# Notebook: fitting a nanobody to a bacterial PDZ domain

The target was a PDZ domain-containing protein from an unclassified *Bradyrhizobium*. PDZ domains are best known for gripping the tail ends of partner proteins.

Target sequence: MPTPGIAIVAASEAVAARLGTEGLIVVRTAPGSPAERAGIRGVDLSSGTLGDVITAADGKLVRRLSDLTDRIEQIGIGKPVRLSLRCEGGARDADVDIGRAH

The site posed a mixed chemical problem. Greasy target side chains (Val9, Val15, Leu19, Val27, Val43, Leu45, Leu50) lay beside two positive ones, Arg18 and Arg28, and a polar loop ran from Ser46 to Thr49. A binder had to cover the grease, answer the charge and satisfy the loop, all with one surface.

The binder was a nanobody, a single antibody domain that meets its target mainly through three loops, CDR1, CDR2 and CDR3. Its residues are numbered sequentially along the chain.

Starting binder sequence: EVQLQESGGGLVQAGGSLRLSCAASGRTFNLFVMGWFRQAPGKEREFVAEILLDDGITYYADSVKGRFTISRDNAKNTVYLQMNSLKPEDTAVYYCAAIKIGRNPSSYWGQGTQVTVSS

Computed backbone of the complex, before any changes:
């Protein structure tokens, strides 16, 4: 499901549960989106890599899509949200501008 | 551990249709995404379409959007690529690919099936 405001597609809660991952698995970012510009990566079938996992937004735990979208709605268009990301090899933060859904 | 077998390729006239199948076998429990790539002679392999097996969300390359449809049958561990309005530039070997989720994610590839579109 695309996430309004930053334009990602996340895996379902069922997939996250099967993986045992606490967080929101990014599958794709929309081309030209704030998420893509911030360097957030989705699943890459060709290389066999899973995408980034969003674990927090502005320090608040993200376990499901609604956790993220609720936070994005609270922050509002024109401001950044700081996402905590986990990938193979480590963790990082990214500031992603919140835009209107295109 | 996961084997992918494509089928359905062949020769078709421009404007025609063809349906490819990719059956997954082996340890398929944690398959997450399946999709299609293609490679024409002298060109790099390119993305065609993919589908998330859990919720059915799809993505397409711009060159095939509106003409090709990817779909799934989870009971058979199979994905399909319905190719309509085929053009000579769709001529390629079509490869099925899949990624599993788990502790060590891996991608798997089929052997490819030839699609030839004649003018």
């Amino acid at each position: 499901m695309p996430t309004p405001g930053i334009a990602i597609v996340a895996a379902s809660e069922a997939v996250a549960a099967r993986l045992g991952t606490e967080g929101l698995i990014v599958v794709r970012t929309a081309p030209g989106s704030p998420a893509e510009r911030a360097g957030i990566r989705g699943v890459d079938l060709s290389s066999g890599t899973l995408g980034d996992v969003i674990t927090a937004a502005d320090g608040k735990l993200v376990r499901r899509l609604s956790d993220l979208t609720d936070r994005i709605e609270q922050i509002g268009i024109g401001k950044p949200v700081r996402l905590s990301l986990r990938c193979e090899g480590g963790a990082r933060d990214a500031d992603v501008d919140i835009g209107r859904a295109h | 551990e996961v084997q992918l077998q494509e089928s359905g390729g062949g020769l078709v006239q421009a404007g025609g249709s063809l349906r490819l199948s990719c059956a997954a076998s082996g340890r398929t429990f944690n398959l997450f995404v399946m999709g299609w790539f293609r490679q024409a002679p002298g060109k790099e392999r390119e993305f065609v379409a993919e589908i998330l097996l859990d919720d059915g969300i799809t993505y397409y390359a711009d060159s095939v959007k509106g003409r090709f449809t990817i779909s799934r049958d989870n009971a058979k561990n199979t994905v399909y690529l319905q190719m309509n309005s085929l053009k000579p530039e769709d001529t390629a070997v079509y490869y099925c690919a899949a990624i599993k989720i788990g502790r060590n994610p891996s991608s798997y590839w089929g052997q490819g099936t030839q699609v030839t579109v004649s003018s």

Every structure and every verdict below was computed, not measured at the bench. Each candidate was compared with the running best, which at first was the starting design.

## 1. Valine in place of Phe32

Phe32, in CDR1, packed its aromatic ring on the target's Ala11, Val15, Val43 and Leu50. The mutation kept a hydrophobic side chain but made it much smaller.

The candidate underperformed the running best in silico, so Phe32 stayed. Val32 only grazed the target's Arg18, and binder Asp54 lost its hydrogen bond to the target's Ser12. Valine was probably too small to cover the greasy patch that the ring had covered.

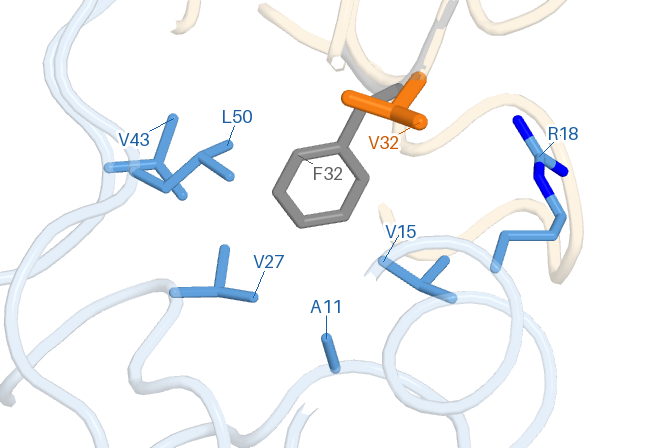
Valine in place of Phe32, with the old side chain in gray, the new one in orange and the target's Ala11, Val15, Arg18, Val27, Val43 and Leu50 in blue. Each close-up shows one of several predicted models, with close polar atoms joined by dashes; only those that persist from model to model count as bonds in the text.

## 2. Tryptophan in place of Glu50

Glu50, in CDR2, formed a salt bridge with the target's Arg28. The mutation exchanged a negative charge for a large aromatic ring.

The calculation disfavored it, and Glu50 was kept. Trp50 packed on the target's Val27 and Leu45, but the salt bridge was gone, and binder Phe32 let go of Val43 and Leu50. The new greasy contacts likely did not repay the loss of a charge partner for Arg28.

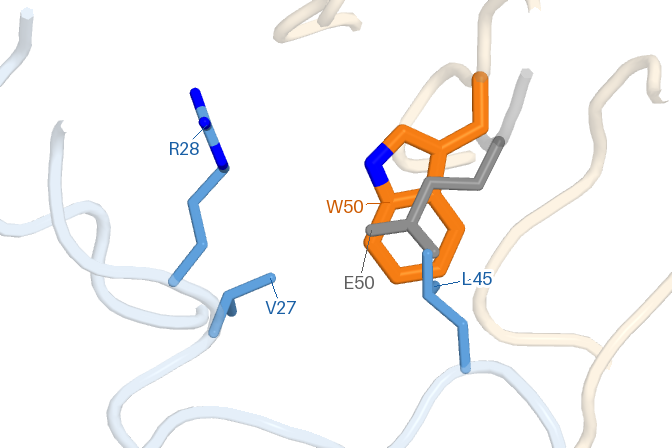
Tryptophan in place of Glu50, beside the target's Val27, Arg28 and Leu45.

## 3. Glutamate in place of Asn30

Asn30, in CDR1, brushed lightly against the target's Arg18. The mutation placed a negative charge near that positive one.

Predicted affinity was about level with the running best, and the mutation was not carried forward. Glu30 held no steady contact with the target. Opposite charges attract in principle, but with no contact formed, there was little to show for it here.

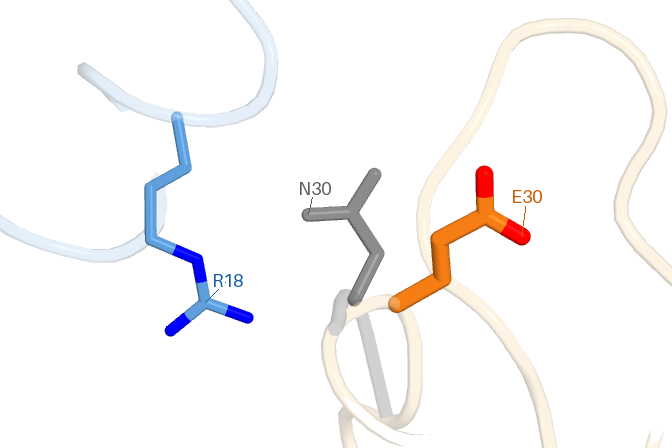
Glutamate in place of Asn30, near the target's Arg18.

## 4. Arginine in place of Asn30

The same CDR1 position was tested with the opposite charge, again replacing an asparagine that only skimmed the target's Arg18.

This time predicted affinity was lower, and Asn30 remained. Arg30 still made only a light contact with Arg18, while binder Asp54 lost its hydrogen bond to the target's Ser12. Two positive side chains repel, which may be why arginine fared worse than glutamate.

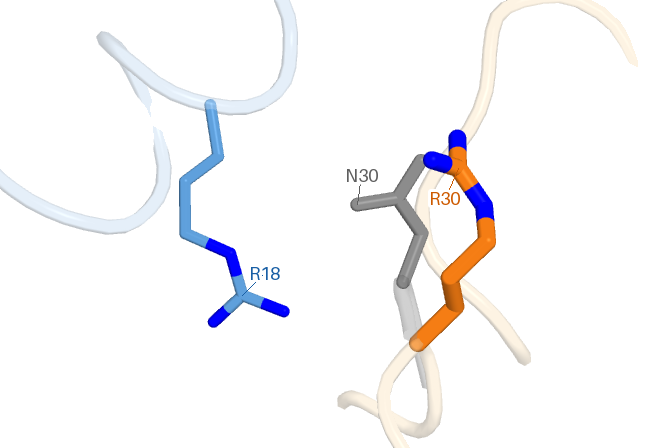
Arginine in place of Asn30, near the target's Arg18.

## 5. Proline in place of Phe32

This candidate returned to Phe32 and its packing on the target's Ala11, Val15, Val43 and Leu50, putting a small, rigid residue in its place.

It underperformed by a wide margin in silico and was dropped. The model could not place the binder dependably, so no new contacts can be read. Proline removes the aromatic ring and also restricts the backbone; either could have contributed.

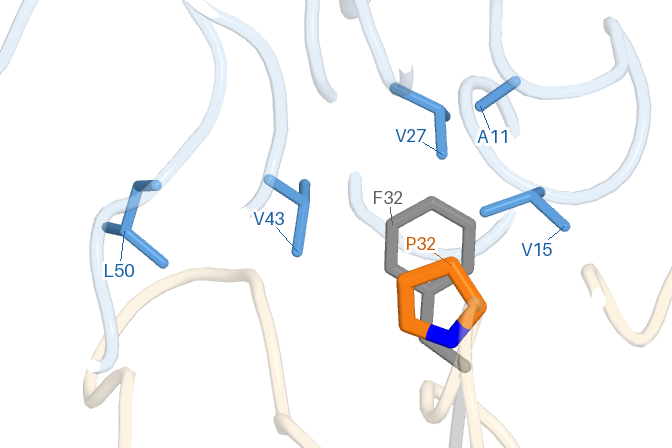
Proline in place of Phe32, with the target's Ala11, Val15, Val27, Val43 and Leu50.

## 6. Aspartate in place of Ser107

Ser107, late in CDR3, sat lightly against the target's loop at Leu45, Ser46, Ser47 and Gly48. The mutation replaced a small, neutral hydroxyl side chain with a charged one.

The calculation strongly disfavored it, and Ser107 was retained. No trustworthy arrangement of the complex emerged. A likely reason is that a full negative charge was poorly matched to this neutral stretch of the target.

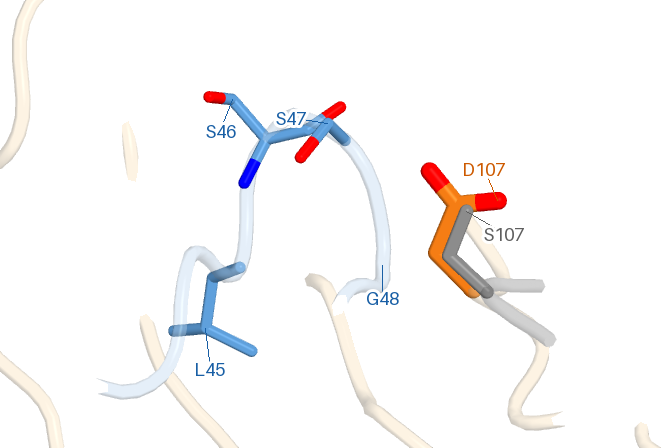
Aspartate in place of Ser107, beside the target's Leu45, Ser46, Ser47 and Gly48.

## 7. Four mutations: asparagine, aspartate, methionine and valine

Asparagine replaced Gly35, aspartate replaced Glu50, methionine replaced Ala98 and valine replaced Ile101. Gly35 in CDR1 and Ala98 in CDR3 each lightly touched the target's Leu45. Glu50 bridged to Arg28, and Ile101, in CDR3, packed on Val15 and Leu19.

Predicted affinity was lower, and none of the four was kept. Asp50 preserved the salt bridge with Arg28, so losing that bridge cannot be the explanation. Val101 packed on the target's Leu19, Gly48 and Leu50 but left Val15, and Met98 had no steady contact. Binder Phe32 also lost Val43 and Leu50. The blame cannot be divided among the four.

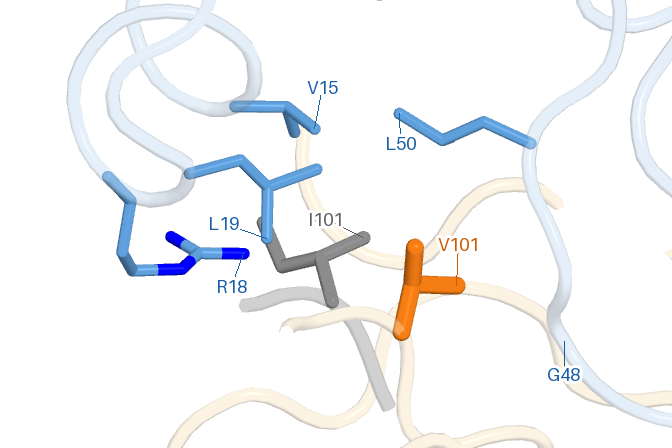
Valine in place of Ile101, with the target's Val15, Arg18, Leu19, Gly48 and Leu50.

## 8. Glutamine in place of Tyr59

Tyr59, in CDR2, packed on the target's Val9 and Arg28. The mutation gave up the aromatic ring for a smaller polar side chain.

The calculation saw essentially no difference, and Tyr59 stayed. Gln59 still packed on Arg28 but not on Val9. Elsewhere, binder Asp55 gained hydrogen bonds to Ser12, while Asp54 lost its own to that residue and Ile99 lost Val43 and Thr49. Those gains and losses may have roughly cancelled.

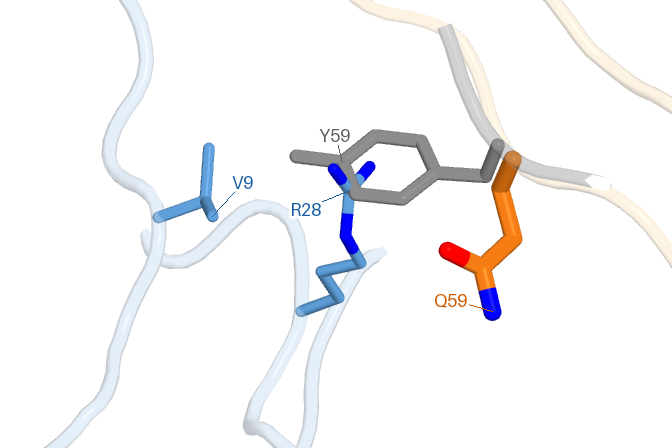
Glutamine in place of Tyr59, beside the target's Val9 and Arg28.

## 9. Histidine in place of Phe29

Phe29, in CDR1, reached the target's Arg18 through a hydrogen bond from its backbone, not its side chain.

The candidate ran level with the running best in silico, and Phe29 was kept. His29 only grazed Arg18, without the hydrogen bond. That contact apparently counted for little in the prediction.

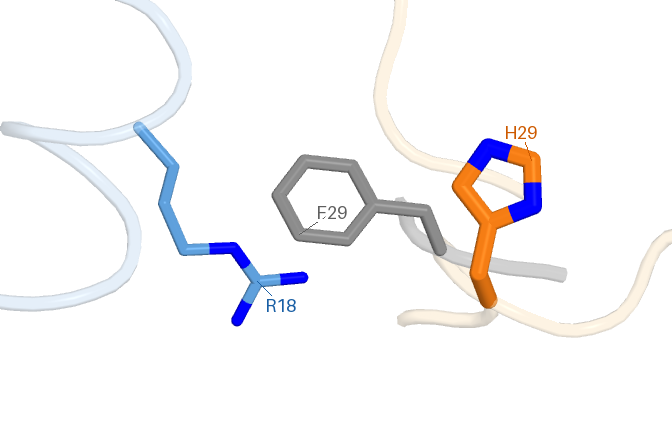
Histidine in place of Phe29, near the target's Arg18.

## 10. Four mutations: glutamine, tryptophan, isoleucine and tyrosine

Glutamine replaced Phe29, tryptophan replaced Phe32, isoleucine replaced Asp54 and tyrosine replaced Ile101. Phe29 hydrogen-bonded to the target's Arg18 through its backbone, and Phe32 covered Ala11, Val15, Val43 and Leu50. Asp54 hydrogen-bonded to Ser12 and formed a salt bridge with Arg18, while Ile101 packed on Val15 and Leu19.

Predicted affinity was far lower, and all four were discarded. The binder had no reliable placement. Isoleucine cannot replace aspartate's charge opposite Arg18, but with four changes at once, that remains only one possible cause.

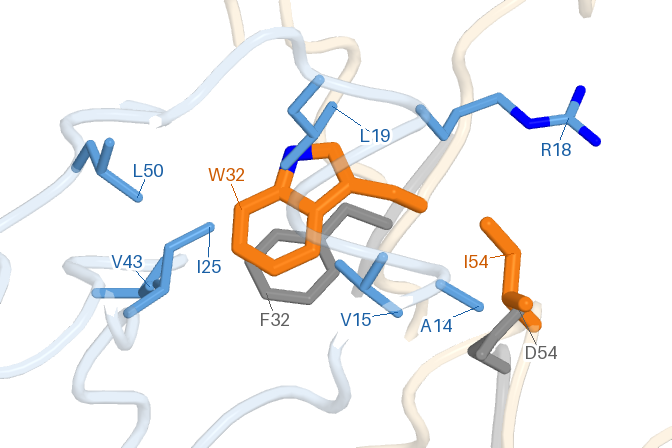
Tryptophan in place of Phe32 and isoleucine in place of Asp54, with the target's Ala14, Val15, Arg18, Leu19, Ile25, Val43 and Leu50.

## 11. Threonine in place of Gly102

Gly102, in CDR3, lightly touched the target's Leu19. The mutation gave a bare backbone position a small side chain.

The candidate outperformed the running best in silico, and Thr102 was carried forward. It brushed Leu19 and now Leu50 too. Such slight contacts explain little; threonine is less flexible than glycine, so a steadier loop is a possible reason.

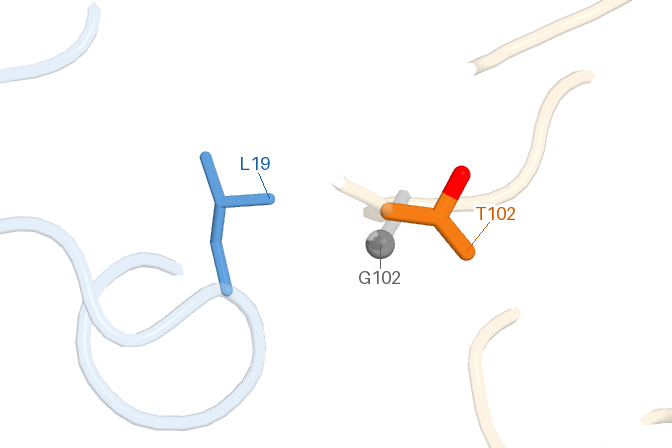
Threonine in place of Gly102, near the target's Leu19.

## 12. Leucine in place of Asp55

Asp55, in CDR2, had no steady contact with the target in the running best, which now carried Thr102. The mutation turned a charged side chain into a greasy one.

It was disfavored by the calculation, and Asp55 remained. Leu55 packed on the target's Ser12, while binder Phe32 lost Val43 and Ser107 lost a hydrogen bond to the backbone of Ser46. A greasy side chain against a polar serine was probably a poor trade.

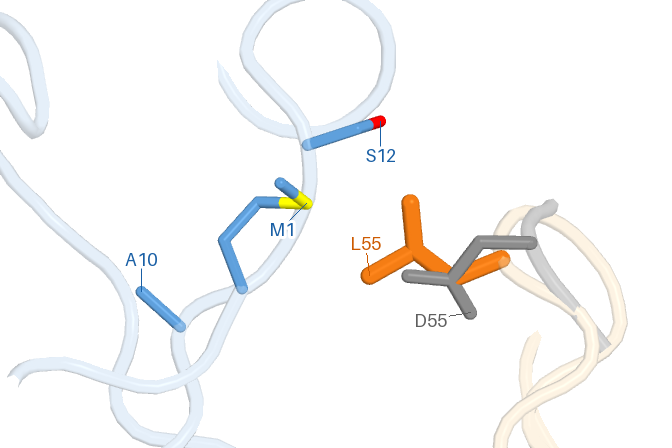
Leucine in place of Asp55, with the target's Met1, Ala10 and Ser12.

## 13. Threonine in place of Ser107

In the running best, the side chain of Ser107 hydrogen-bonded to the target's backbone at Leu45, Ser46 and Gly48. Threonine kept the hydroxyl and added a methyl group.

Predicted affinity was practically unchanged, and Ser107 stayed for the time being. Thr107 kept the hydrogen bonds to the backbone of Leu45 and Gly48, lost the one to Ser46 and packed on Leu45. The added greasy contact may have offset the lost hydrogen bond.

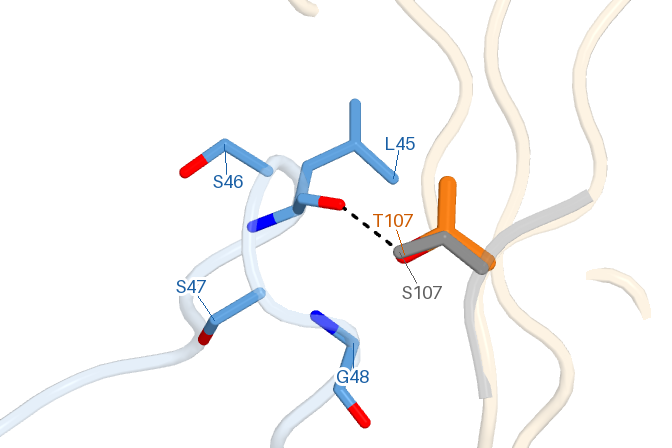
Threonine in place of Ser107, with the target's Leu45, Ser46, Ser47 and Gly48.

## 14. Proline in place of Tyr59

Tyr59 in CDR2 now packed on the target's Arg28. The mutation put a rigid, compact residue there.

The candidate fell far behind in silico, and Tyr59 was retained. The predicted complex was too uncertain to interpret. Since glutamine had been tolerated here, proline's stiff backbone is a likelier culprit than the missing ring.

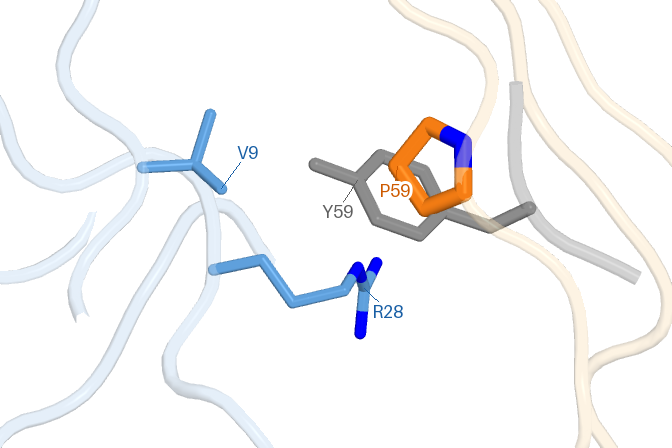
Proline in place of Tyr59, beside the target's Val9 and Arg28.

## 15. Four mutations: phenylalanine, tryptophan, leucine and phenylalanine

Phenylalanine replaced Met34, tryptophan replaced Ala98, leucine replaced Ile99 and phenylalanine replaced Ile101. Met34 in CDR1 and Ala98 in CDR3 skimmed the target's Leu45. Ile99 packed on Val43, Leu45, Gly48, Thr49 and Leu50, and Ile101 on Val15, Leu19 and Leu50.

The calculation strongly disfavored the set, and none was kept. Leu99 packed only on Gly48, Phe101 lost Val15, and Ser107 lost its hydrogen bond to the backbone of Ser46. The bulkier rings may have fitted poorly, but no single mutation can be blamed.

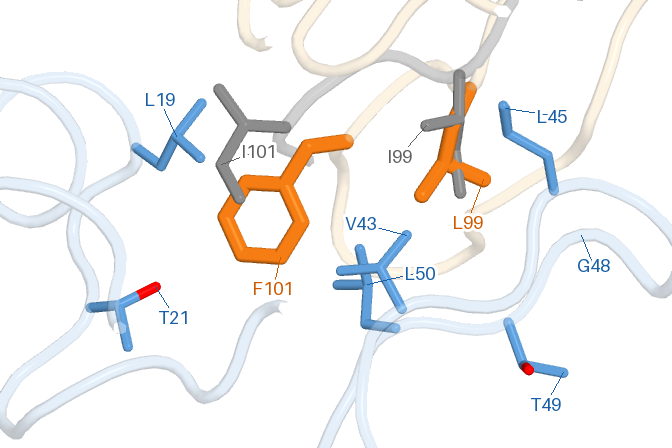
Leucine in place of Ile99 and phenylalanine in place of Ile101, with the target's Leu19, Thr21, Val43, Leu45, Gly48, Thr49 and Leu50.

## 16. Histidine in place of Ala97

Ala97, in CDR3, sat close against the target's Leu45. The mutation swapped a tiny side chain for a larger, more polar ring.

Predicted affinity dropped sharply, and Ala97 was kept. The whole binder shifted on the target, and His97 found no steady contact. Binder Phe32 gained Val27 but lost Val43 and Leu50. Histidine was probably too large for the space alanine had filled.

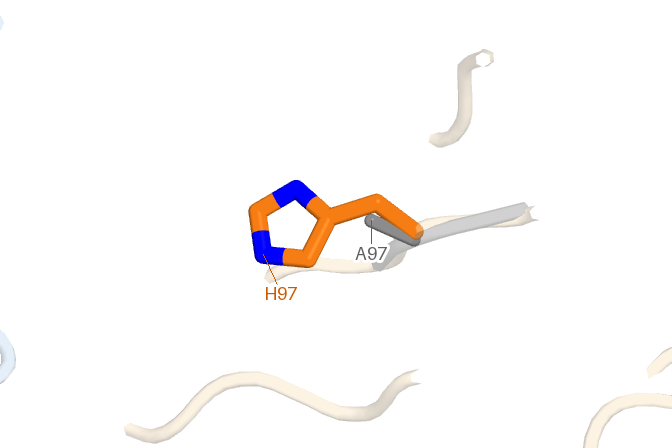
Histidine in place of Ala97, with the old binder laid onto the new pose and no target residue close enough to be drawn.

## 17. Four mutations: alanine, glycine, valine and arginine

Alanine replaced Phe29, glycine replaced Val33, valine replaced Ile101 and arginine replaced Pro105. Phe29 had no steady contact by now. Val33 in CDR1 packed on the target's Leu45, Ile101 on Val15, Leu19 and Leu50, and Pro105, in CDR3, on Leu50.

The set underperformed heavily in silico and was rejected whole. The model gave no placement firm enough to read. Glycine and arginine both took greasy surface away from greasy neighbors, a plausible but unproven cause.

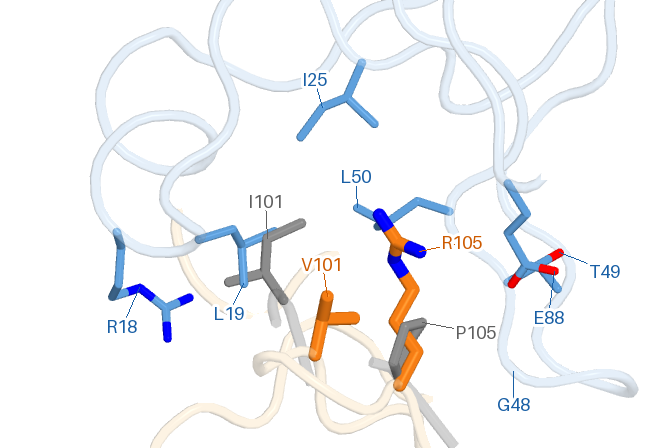
Arginine in place of Pro105 and valine in place of Ile101, with the target's Arg18, Leu19, Ile25, Gly48, Thr49, Leu50 and Glu88.

## 18. Four mutations: isoleucine, valine, leucine and threonine

Isoleucine replaced Leu52, valine replaced Ile101, leucine replaced Pro105 and threonine replaced Ser107. Leu52, in CDR2, packed on the target's Val27, Ile101 on Val15, Leu19 and Leu50, and Pro105 on Leu50. Ser107 hydrogen-bonded to the backbone of Leu45, Ser46 and Gly48.

The calculation favored this candidate, and all four mutations joined Thr102 in the running best. Leu105 packed on Leu19, Gly48, Thr49 and Leu50, Ile52 reached Val9 as well as Val27, and Val101 touched Arg18 but left Leu50. Thr107 kept only its hydrogen bond to the backbone of Gly48. Broader greasy contact probably helped. Threonine at 107 had made no difference alone, but the other three cannot be ranked.

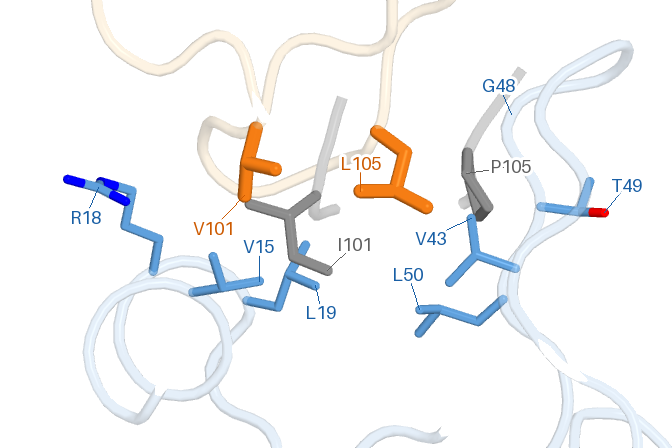
Valine in place of Ile101 and leucine in place of Pro105, with the target's Val15, Arg18, Leu19, Val43, Gly48, Thr49 and Leu50.

## 19. Isoleucine in place of Val33

Val33, in CDR1, packed on the target's Leu45. The mutation lengthened a greasy side chain by one carbon.

Predicted affinity was higher, and Ile33 was carried forward. It packed on Val43 as well as Leu45, and Thr107 regained its hydrogen bond to the backbone of Leu45, though Phe32 lost Ala11. The extra greasy surface is the likely reason.

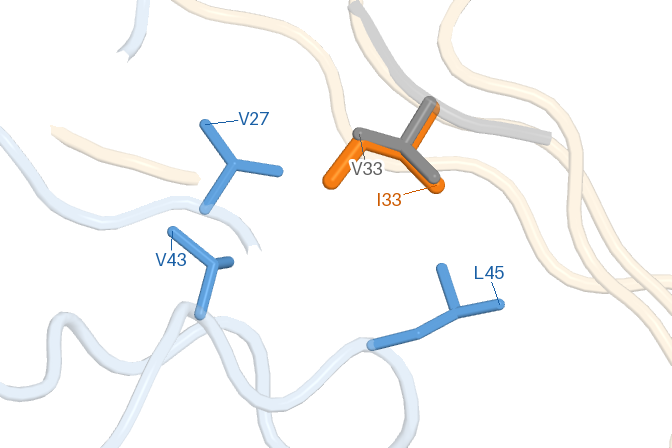
Isoleucine in place of Val33, with the target's Val27, Val43 and Leu45.

## The overall best

The last candidate was the overall best, and the calculation favored it over the starting design by a large margin. It carried Ile33, Ile52, Val101, Thr102, Leu105 and Thr107.

Final binder sequence: EVQLQESGGGLVQAGGSLRLSCAASGRTFNLFIMGWFRQAPGKEREFVAEIILDDGITYYADSVKGRFTISRDNAKNTVYLQMNSLKPEDTAVYYCAAIKVTRNLSTYWGQGTQVTVSS

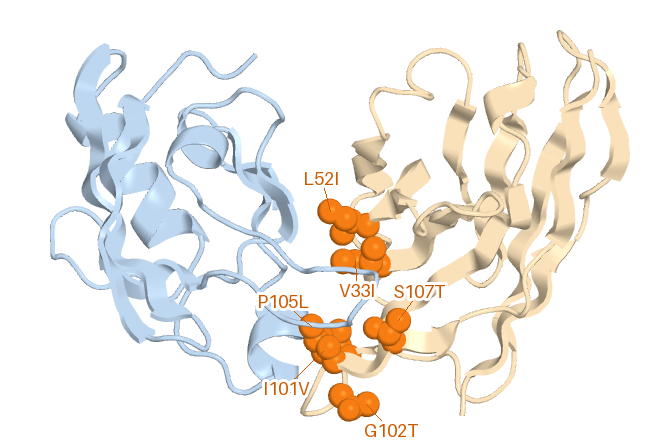
The whole final complex, with the target in pale blue, the binder in pale orange and the side chains that differ from the start as orange spheres.

## What this target wants from a binder

The predictions favor a greasy core with a few well-placed polar partners. Position 32 should stay phenylalanine: valine and proline both lost ground, and tryptophan failed within a group. Position 33 gained from isoleucine, which reached the target's Val43 and Leu45. Position 97 should stay small, since histidine displaced the binder.

Isoleucine at 52, valine at 101 and leucine at 105 succeeded together, so their separate worth is unknown. Valine at 101 also appeared in two groups that fell short, so its value may depend on its companions. Threonine at 102 helped by itself, for reasons the contacts barely show.

Around the charges, glutamate at 50 is favored as a partner for the target's Arg28; aspartate kept the bridge, but only in a group that did worse. Near Arg18, an added positive charge at 30 is best avoided, while glutamate there was neutral. Aspartate at 55 is preferable to leucine. At 107, a small hydroxyl side chain suits the target's loop, with serine and threonine equivalent when compared directly, and aspartate is to be avoided.

Some positions were forgiving: histidine at 29 and glutamine at 59 changed little. Proline at 59, however, was strongly disfavored, a reminder that a position that tolerates a new side chain may still not tolerate a stiffer backbone.